# Tuning an antibody against ribonuclease VapC

A helix on this target ends in a leucine that, in the starting model, was surrounded by side chains from both antibody chains. The target is ribonuclease VapC from an unclassified Candidatus Omnitrophota, possibly a single domain of that protein, and the binder is an antibody Fv.

Target sequence: MTFLDTNVILRYFVWDDPVKGERARRLFARIHAGRERVMTSVLVVAEVVWVAESQYGYPKVKLIELLQRFLNTPNLEIDRKDLLLAAVNLFELQPIDFIDAYHAVLMQTLGIQQIYSYDTDFDHVAGLRRIEP

Starting antibody: VH: EVQLQESGPSLVKPSQTLSLTCSVTGDSVTSRAWSWIRKFPGNKLEYMGYISYSGRTFYHPSLKSRISITRDTSKNQHYLQLSSVTTEDTATYYCANGLLDYWGEGTLVTVSA VL: DIVLTQSPATLSVTPGDSVSLSCRASQSVLVLLHWYQQKSHESPRLLIKYASTLVSGIPSRFSGSGSGTDFTLSINSVETEDFGMYFCQQGFNSPFTFGGGTKLEIK

Here is the predicted structure of the unmutated complex.
């Protein structure tokens, strides 16, 4: 079991360094073939999304494609990957960012209906009530 | 309040393309994902696909070669096209938002010779 | 595709009876399972969202429970207006899928 860090994921999906990109591609080929088992964290996924958006200018449609390809990689373990997968669907279907979609799914799963937030984007999330301190 | 209304032909001949319109009021067609669902005789519901607020589409795999979902932001409408229809496509067609909490009234479409 | 299996296919009951309708998913859908009622000549109406959250305006005799793969819709003291079709729907993965339905009918 080996941990995948953000920069390896980015080299593979963004392809901004062909040398490191090719090495990452070979690693992902081994993962897909079942020759390697890897894990990562929700925090790494969040960082990948933020970097792709902020540094590489990815629009939402590209973020969703990246997330779908990455999260559906076989032999990749992420704690609560089920929440991340559900969050990608909410991210696609609602005008909110991915991290807000993840938290909305988490809250729904836990039966939490209220959120303290200044972000009015939560007003678009069905089943959640935004309140301010 | 979001309101949805289907319109289009009630009778379509086999091999033709079924074309339906969903008119949206109370929100912009670009602010939500929009879905099409159909109900067959015998009460079976099928989720056909959606167009997201970004314009990305998803289609049920069994329909992927025949279905198209599009939108027109100036008319605040979204559309279903289903090509090469057969009598097995006879159903009541509903438009809804992507999360299926707002539904149109439905329109019965019969495919017969 | 995630298959939702509803049972029974038909429930024949007398008004005043209490009933439970089952929905079983082929894999976990977390709590992303929703219940709809459809009466004759009407569009589906959302009753319960996220397995157990009663939609505003729906009578409190309706309740939902479950998580993962096994879900139940309960109607405490069925009224004559409750007869019709009941569908479960998963919102976990695309394509979203519906159960085959349970018909609630008068005995």
């Amino acid at each position: 079991m080996t941990f995948l860090d953000t920069n390896v994921i980015l080299r593979y999906f963004v392809w901004d360094d062909p040398v490191k990109g090719e090495r990452a591609r070979r690693l992902f080929a081994r993962i897909h073939a079942g020759r390697e088992r890897v894990m990562t964290s929700v925090l790494v996924v969040a960082e990948v999304v933020w970097v792709a958006e902020s540094q590489y200018g990815y629009p939402k449609v590209k973020l969703i494609e990246l997330l779908q390809r990455f999260l559906n990689t076989p032999n990749l373990e992420i704690d609560r990957k089920d929440l991340l997968l559900a969050a990608v669907n909410l991210f696609e279907l609602q005008p909110i960012d991915f991290i807000d979609a993840y938290h909305a799914v988490l809250m729904q799963t836990l039966g939490i209906q209220q959120i303290y937030s200044y972000d009015t984007d939560f007003d678009h999330v069905a089943g959640l009530r935004r309140i301010e301190p | 309040e979001v309101q949805l209304q289907e319109s289009g032909p009630s009778l379509v001949k086999p091999s033709q393309t079924l074309s339906l319109t969903c008119s949206v009021t109370g929100d912009s067609v670009t602010s939500r994902a929009w879905s099409w669902i159909r109900k067959f005789p015998g009460n079976k519901l099928e989720y056909m696909g959606y167009i997201s607020y970004s314009g990305r589409t998803f289609y049920h795999p069994s329909l992927k070669s025949r279905i198209s979902i599009t939108r027109d932001t100036s008319k605040n409408q979204h559309y279903l096209q289903l090509s090469s229809v057969t009598t097995e496509d006879t159903a009541t067609y509903y438009c809804a938002n992507g999360l299926l909490d707002y539904w149109g009234e439905g329109t019965l479409v019969t495919v017969s010779a | 595709d995630i298959v939702l299996t509803q049972s029974p296919a038909t429930l024949s009951v007398t008004p005043g009876d209490s009933v439970s309708l089952s929905c079983r998913a082929s894999q976990s859908v977390l709590v992303l399972l929703h219940w709809y009622q459809q009466k004759s000549h009407e569009s589906p109406r959302l009753l319960i969202k996220y397995a157990s959250t009663l939609v505003s305006g729906i009578p409190s005799r309706f309740s939902g429970s479950g998580s993962g793969t096994d879900f139940t819709l309960s109607i405490n003291s069925v009224e004559t207006e409750d007869f019709g079709m009941y569908f479960c729907q998963q919102g976990f993965n695309s394509p979203f899928t519906f159960g085959g339905g349970t018909k609630l009918e008068i005995k």

All structures and binding effects here are model predictions, and experiments might show something different. H: and L: mark the antibody's heavy and light chains, each numbered sequentially, and residues without a prefix belong to the target.

That leucine, Leu93, lay against H:Ala33, H:Tyr50, H:Tyr53, H:Leu99 and L:Phe96. On one side, CDR-H2 met Lys60 and Glu92; on the other, the light chain covered Asp82, Ala86 and Gln108. Each trial was made on, and compared with, the best design so far, called the parent sequence.

## Trial 1: H:Ala33 to Met and L:Val31 to Gln

With H:Ala33 changed to Met and L:Val31 to Gln, predicted binding was greatly reduced. The alanine had rested on Leu93, and the valine on Gln108 and Thr109. Longer side chains may have crowded either spot, but the variant could not be placed reliably.

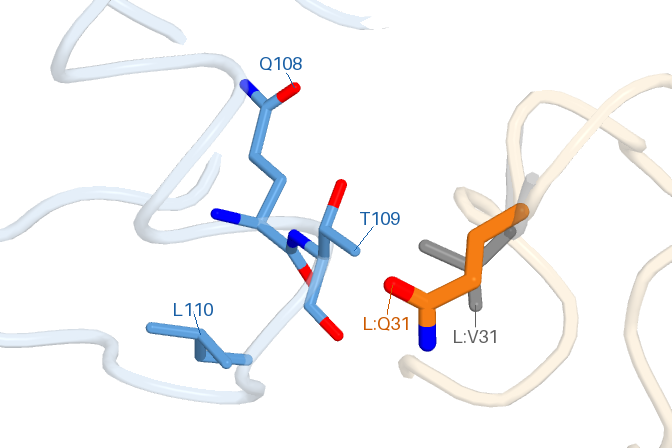
L:Val31 to Gln near Gln108, Thr109 and Leu110, overlaid on the parent's pose, with the old side chain gray, the new one orange and target residues blue. The close-ups each come from a single predicted structure, whose polar contacts are dashed; the description keeps to bonds found in a majority of the models.

## Trial 2: L:Phe92 to Tyr

Changing L:Phe92 to Tyr in CDR-L3 left predicted binding essentially unchanged. Both rings lay against Asp82 and Ala86. Tyrosine hydrogen-bonded to the Asp82 backbone, whereas phenylalanine had bonded through its own backbone to Asn89. The exchange looked roughly even, and Phe stayed.

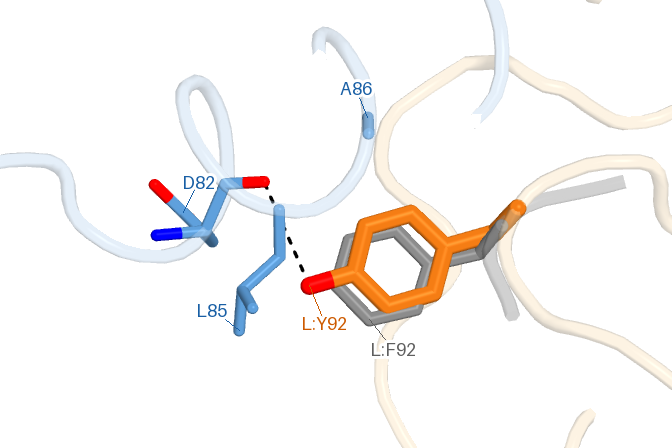
L:Phe92 to Tyr beside Asp82, Leu85 and Ala86.

## Trial 3: H:Ser52 to Ile and H:Tyr53 to Ile

Substituting Ile for both H:Ser52 and H:Tyr53 gave a large predicted loss. The serine had only grazed Glu92, but the tyrosine had spanned Lys60 and Glu92 through Pro95, hydrogen-bonding to Lys60 and the backbones of Phe91 and Gln94. Isoleucine lacks both its ring and its hydroxyl, a plausible cause, although no dependable pose emerged.

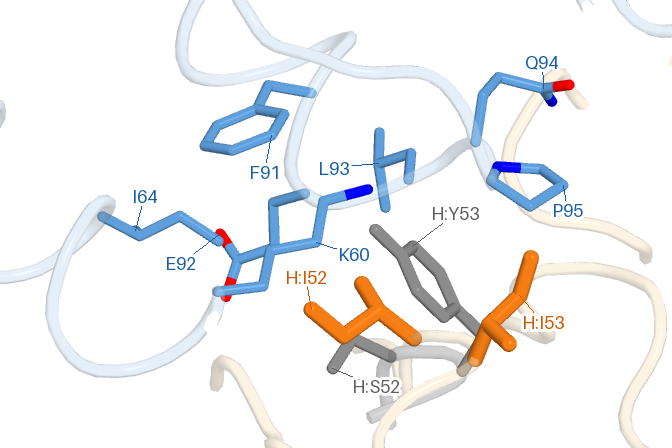
H:Ser52 to Ile and H:Tyr53 to Ile, overlaid on the parent's pose near Lys60 and Phe91 through Pro95.

## Trial 4: L:Leu32 to Gly and L:Tyr50 to Trp

The variant pairing L:Leu32 to Gly with L:Tyr50 to Trp was far inferior by the score. The leucine had brushed Ala86 and Gln108, while the tyrosine had packed and hydrogen-bonded against Gln108. Glycine may have loosened CDR-L1, or tryptophan may have been too bulky; the pose was too uncertain to tell.

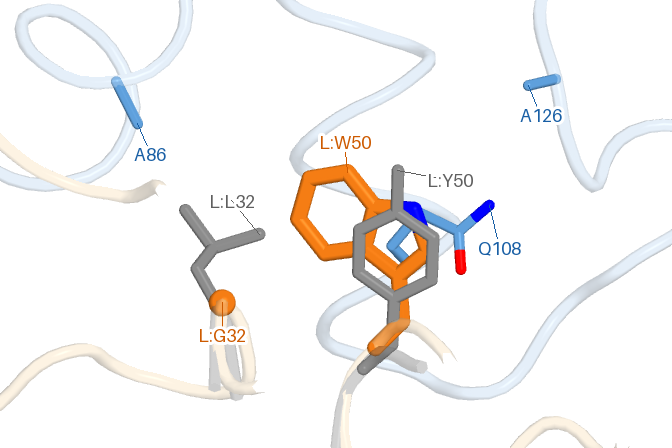
L:Leu32 to Gly and L:Tyr50 to Trp, with Ala86, Gln108 and Ala126.

## Trial 5: H:Leu99 to Asn and L:Phe96 to Tyr

Together, H:Leu99 to Asn and L:Phe96 to Tyr were predicted to destabilize the complex. Both original residues had touched Leu93, and the CDR-H3 leucine had also met Leu90 and Gln94. Polar groups probably suited this greasy patch poorly, though the model settled on no clear arrangement.

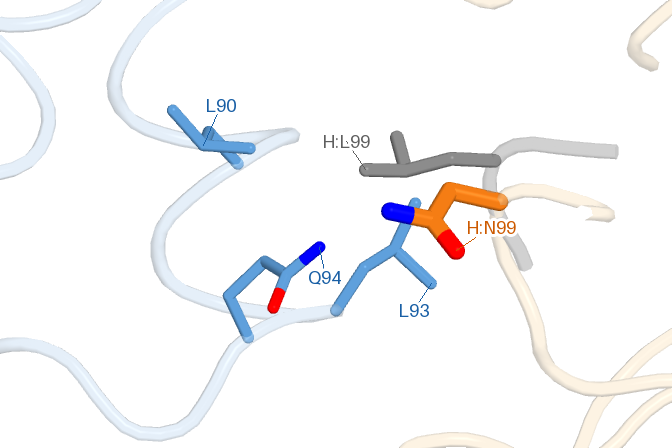
H:Leu99 to Asn near Leu90, Leu93 and Gln94.

## Trial 6: H:Arg56 to Tyr and H:Leu99 to Asn

Combining H:Arg56 to Tyr with H:Leu99 to Asn sharply reduced predicted binding. The arginine had formed a salt bridge with Glu92, hydrogen-bonded to Gln68 and leaned on Val61. This variant gave up that charge along with the leucine's nonpolar surface, and it had no trustworthy pose.

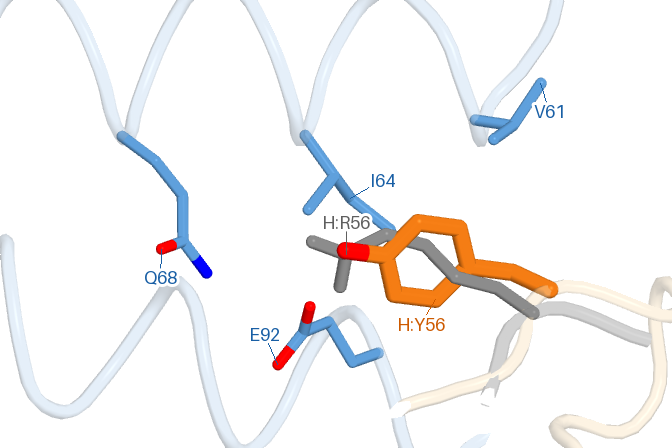
H:Arg56 to Tyr among Val61, Ile64, Gln68 and Glu92.

## Trial 7: H:Tyr50 to Trp and L:Phe92 to Leu

H:Tyr50 to Trp plus L:Phe92 to Leu was about level with the parent sequence by the score. Tryptophan still covered Glu92 and Leu93 but lacked the hydrogen bond to Glu92, and leucine met Leu85 instead of Asp82 and Ala86. The bonds from H:Tyr53 to Gln94 and from H:Arg56 to Gln68 also disappeared. The contacts do not explain why this cost so little. The starting design remained the parent sequence.

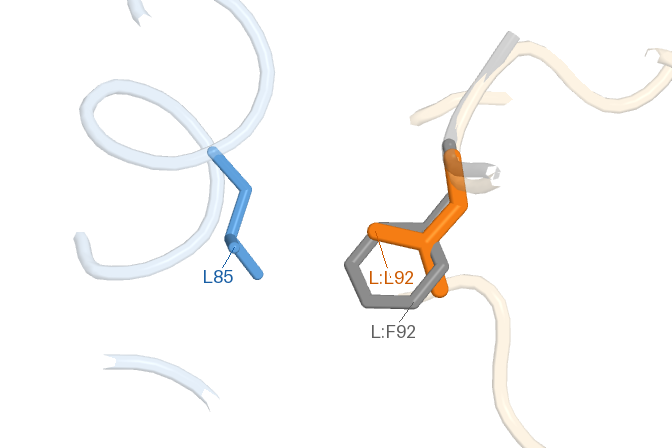
L:Phe92 to Leu beside Leu85, with the old binder overlaid on the new pose.

## Trial 8: L:Leu32 to Arg

Replacing L:Leu32 with Arg improved predicted binding. Where leucine had made only glancing contact, arginine hydrogen-bonded to Gln108, so its reach and polar tip probably supplied the gain. Nearby, L:Ser94 took over from the L:Phe92 backbone in bonding to Asn89. This variant became the parent sequence.

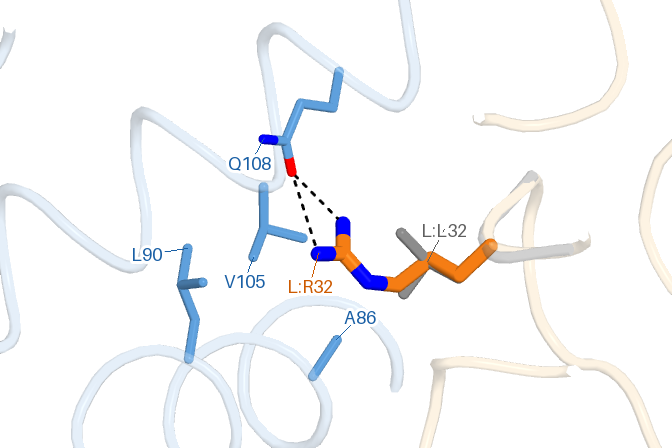
L:Leu32 to Arg with Ala86, Leu90, Val105 and Gln108.

## Trial 9: H:Ser54 to Leu and L:Ser94 to Met

H:Ser54 to Leu and L:Ser94 to Met brought a large predicted gain. H:Ser54 had lacked a steady partner, whereas leucine settled against Lys60 and Val61, and neighboring H:Arg56 added a salt bridge to Glu65. Methionine only skimmed Asn89 and Leu93, and the Asn89 hydrogen bond returned to L:Phe92, while L:Phe96 lost its contact with Leu93.

Burying valine and the hydrocarbon stem of lysine is an appealing explanation, but neither substitution was tested alone. Both were carried forward.

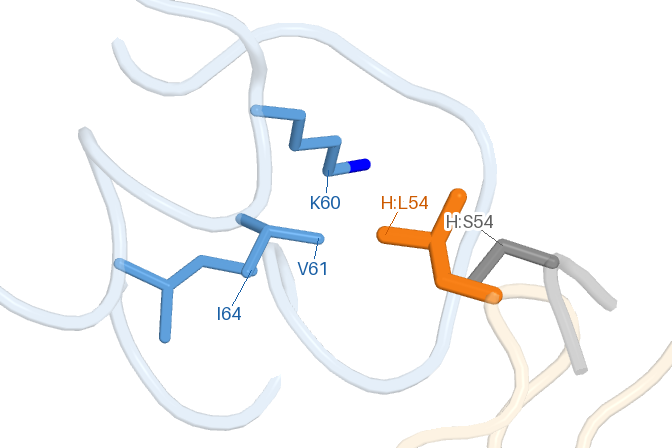
H:Ser54 to Leu near Lys60, Val61 and Ile64.

## Trial 10: H:Asp101 to Asn and L:Tyr50 to Ile

The design with H:Asp101 to Asn and L:Tyr50 to Ile was superior by the score. Neither residue at H:101 engaged the target consistently. Isoleucine kept the packing against Gln108 without the hydrogen bond, and new contacts joined L:Leu30 to Leu83, L:Val31 to Gln108 and framework residue L:Lys49 to Ala126.

A smaller side chain may have let the light chain sit closer, or removing the aspartate's charge may have helped indirectly. Both substitutions entered the parent sequence.

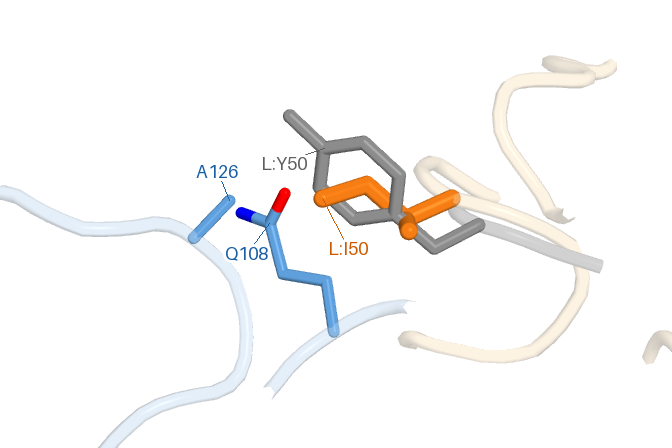
L:Tyr50 to Ile beside Gln108 and Ala126.

## Trial 11: H:Ser52 to Pro and L:Ile50 to Leu

Predicted binding was greatly reduced by H:Ser52 to Pro with L:Ile50 to Leu. Locally, little changed: proline grazed Glu92, and leucine still met Gln108. However, H:Arg56 lost its salt bridge to Glu92 and H:Leu54 left Val61, even as L:Met94 and L:Phe96 closed on Leu93. Proline's rigid backbone may have distorted CDR-H2, though the leucine could share the blame.

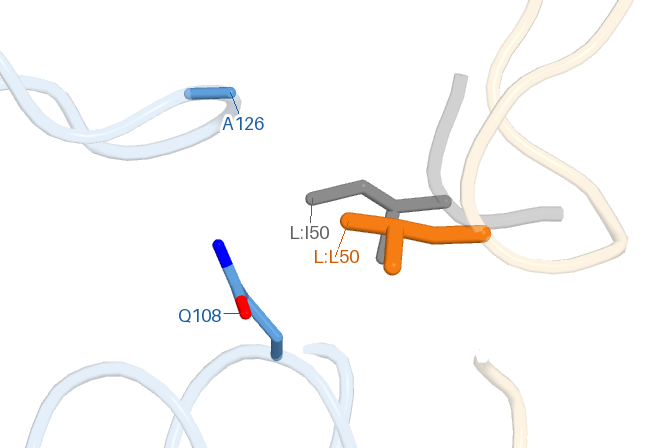
L:Ile50 to Leu with Gln108 and Ala126.

## Trial 12: L:Val31 to Leu

On its own, L:Val31 to Leu was predicted to destabilize the complex substantially. Valine had touched both Gln108 and Thr109, while leucine kept only Thr109. That seems a small change for so large an effect, but a need for a short, branched side chain would also fit the result with glutamine in trial 1.

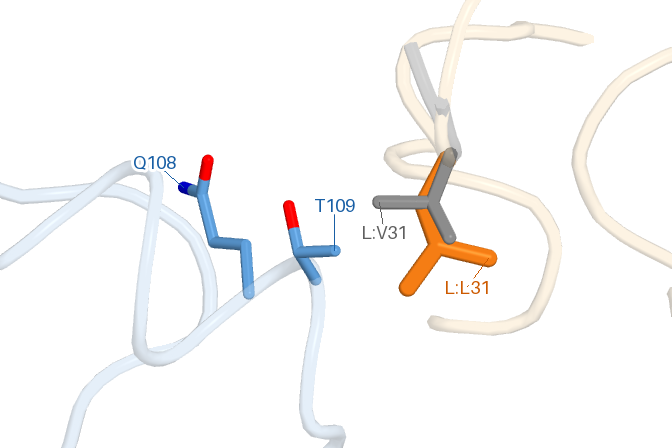
L:Val31 to Leu next to Gln108 and Thr109.

## Trial 13: H:Tyr53 to Lys and L:Ile50 to Val

A predicted loss followed H:Tyr53 to Lys and L:Ile50 to Val. Lysine gave up the ring's broad packing and its bond to Lys60, keeping only a faint touch on Pro95, and its charge may have repelled Lys60. The shorter valine scarcely reached Gln108 and Ala126. Either retreat could have mattered.

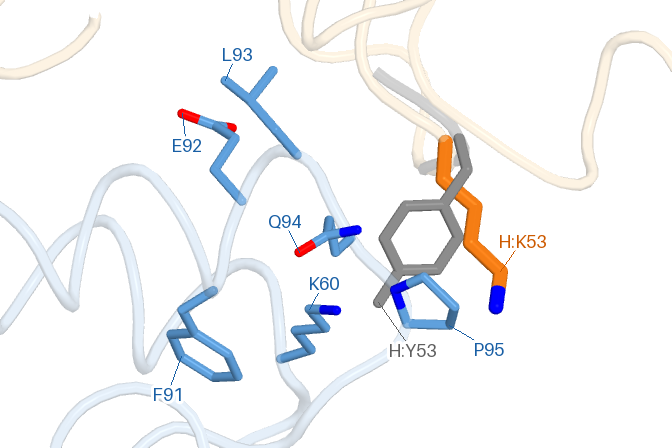
H:Tyr53 to Lys near Lys60 and Phe91 through Pro95.

## Trial 14: L:Arg32 to Thr

Changing L:Arg32 to Thr made the design far inferior by the score. The hydrogen bond to Gln108 vanished, and threonine found no lasting contact. Together with the leucine and glycine results, this suggested that the position needed length as well as polarity.

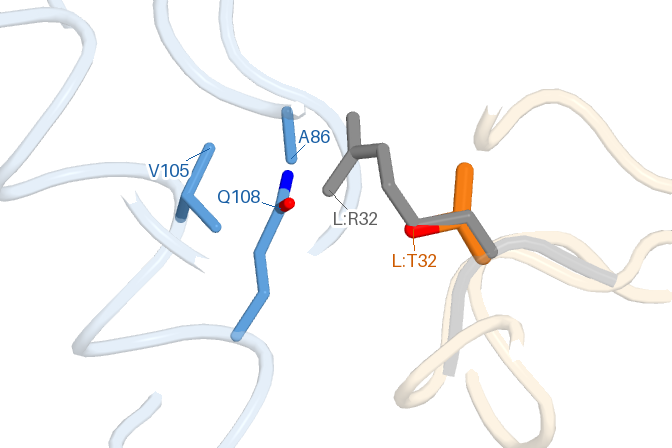
L:Arg32 to Thr with Ala86, Val105 and Gln108.

## Trial 15: H:Arg56 to Tyr

Tested alone, H:Arg56 to Tyr reduced predicted binding. Tyrosine still leaned on Val61, but the salt bridges to Glu65 and Glu92 and the hydrogen bond to Gln68 were gone, and H:Leu54 slipped off Val61. Added light-chain packing on Leu93 did not compensate, suggesting that this acidic patch favored a positive charge.

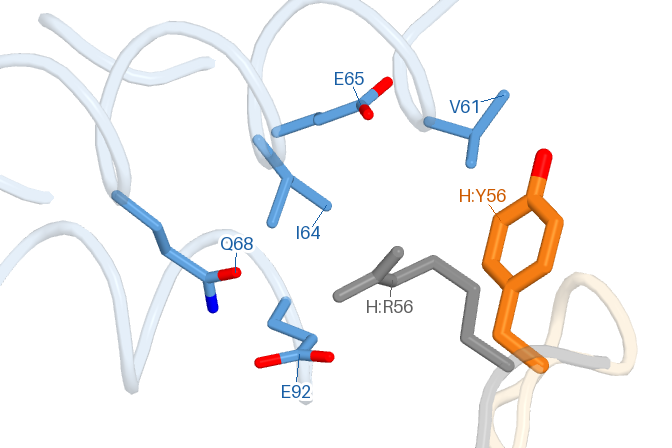
H:Arg56 to Tyr among Val61, Ile64, Glu65, Gln68 and Glu92.

## Trial 16: H:Leu99 to Phe

With H:Leu99 replaced by Phe, predicted binding was about the same. The ring kept Leu93 and Gln94 and reached Leu90, which leucine had touched in the starting design, and H:Arg56 picked up Ile64. There appeared to be room for a larger hydrophobic residue but no clear reward, so Leu stayed.

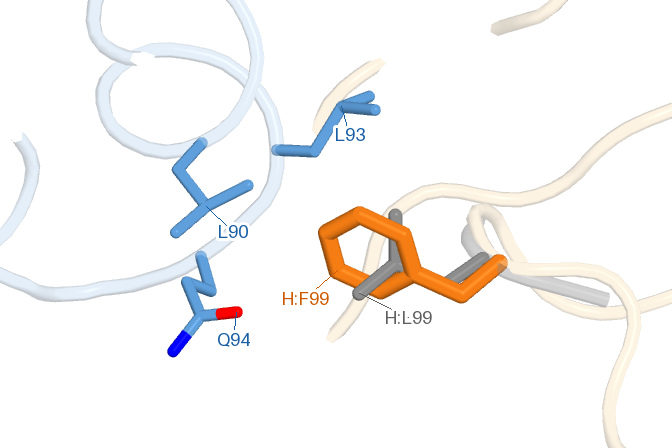
H:Leu99 to Phe against Leu90, Leu93 and Gln94.

## Trial 17: H:Tyr53 to Glu and H:Leu99 to Ala

H:Tyr53 to Glu with H:Leu99 to Ala produced a large predicted loss. Glutamate formed a salt bridge with Lys60 but abandoned the packing on Leu93, Gln94 and Pro95, while alanine left Leu93 and hardly reached Gln94. An ion pair probably could not repay so much lost surface, even with L:Phe96 back on Leu93.

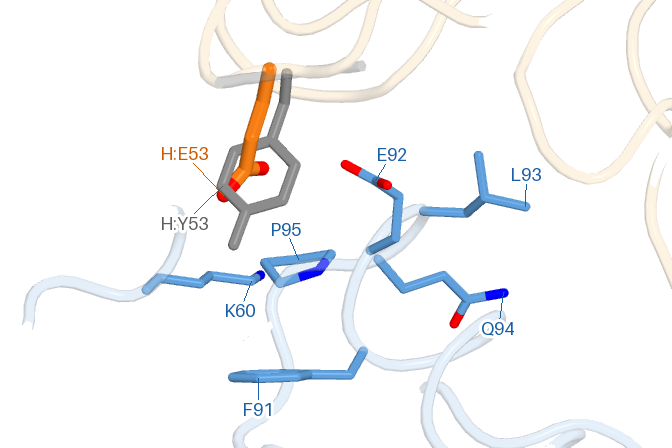
H:Tyr53 to Glu near Lys60 and Phe91 through Pro95.

## The resulting design

The best design was the one from trial 10, carrying H:Ser54 to Leu, H:Asp101 to Asn, L:Leu32 to Arg, L:Tyr50 to Ile and L:Ser94 to Met. It was far superior to the start by the score, and its interface was modelled with confidence.

Final antibody: VH: EVQLQESGPSLVKPSQTLSLTCSVTGDSVTSRAWSWIRKFPGNKLEYMGYISYLGRTFYHPSLKSRISITRDTSKNQHYLQLSSVTTEDTATYYCANGLLNYWGEGTLVTVSA VL: DIVLTQSPATLSVTPGDSVSLSCRASQSVLVRLHWYQQKSHESPRLLIKIASTLVSGIPSRFSGSGSGTDFTLSINSVETEDFGMYFCQQGFNMPFTFGGGTKLEIK

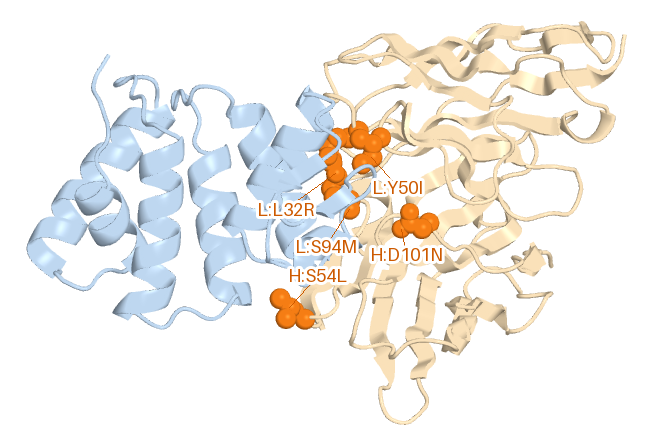
The final complex, with the target pale blue, the binder pale orange and side chains that differ from the start as orange spheres.

## What this target wants from a binder

Around Leu93, the predictions favor a nonpolar cover made of H:Ala33, aromatic rings at H:50 and H:53, and Leu or Phe at H:99. Every variant that replaced H:Tyr53, or put a small or polar residue at H:99, fared worse, although each carried a second substitution.

At Glu65 and Glu92, they favor the positive charge of H:Arg56, with H:Leu54 alongside to cover Lys60 and Val61. At Gln108, they favor the long hydrogen-bond donor L:Arg32, the compact L:Val31 and, less certainly, Ile at L:50. Position L:92 appears more forgiving.

The predictions argue most directly against enlarging L:31, shortening L:32 or removing the charge at H:56, and more tentatively against Ile or Pro at H:52.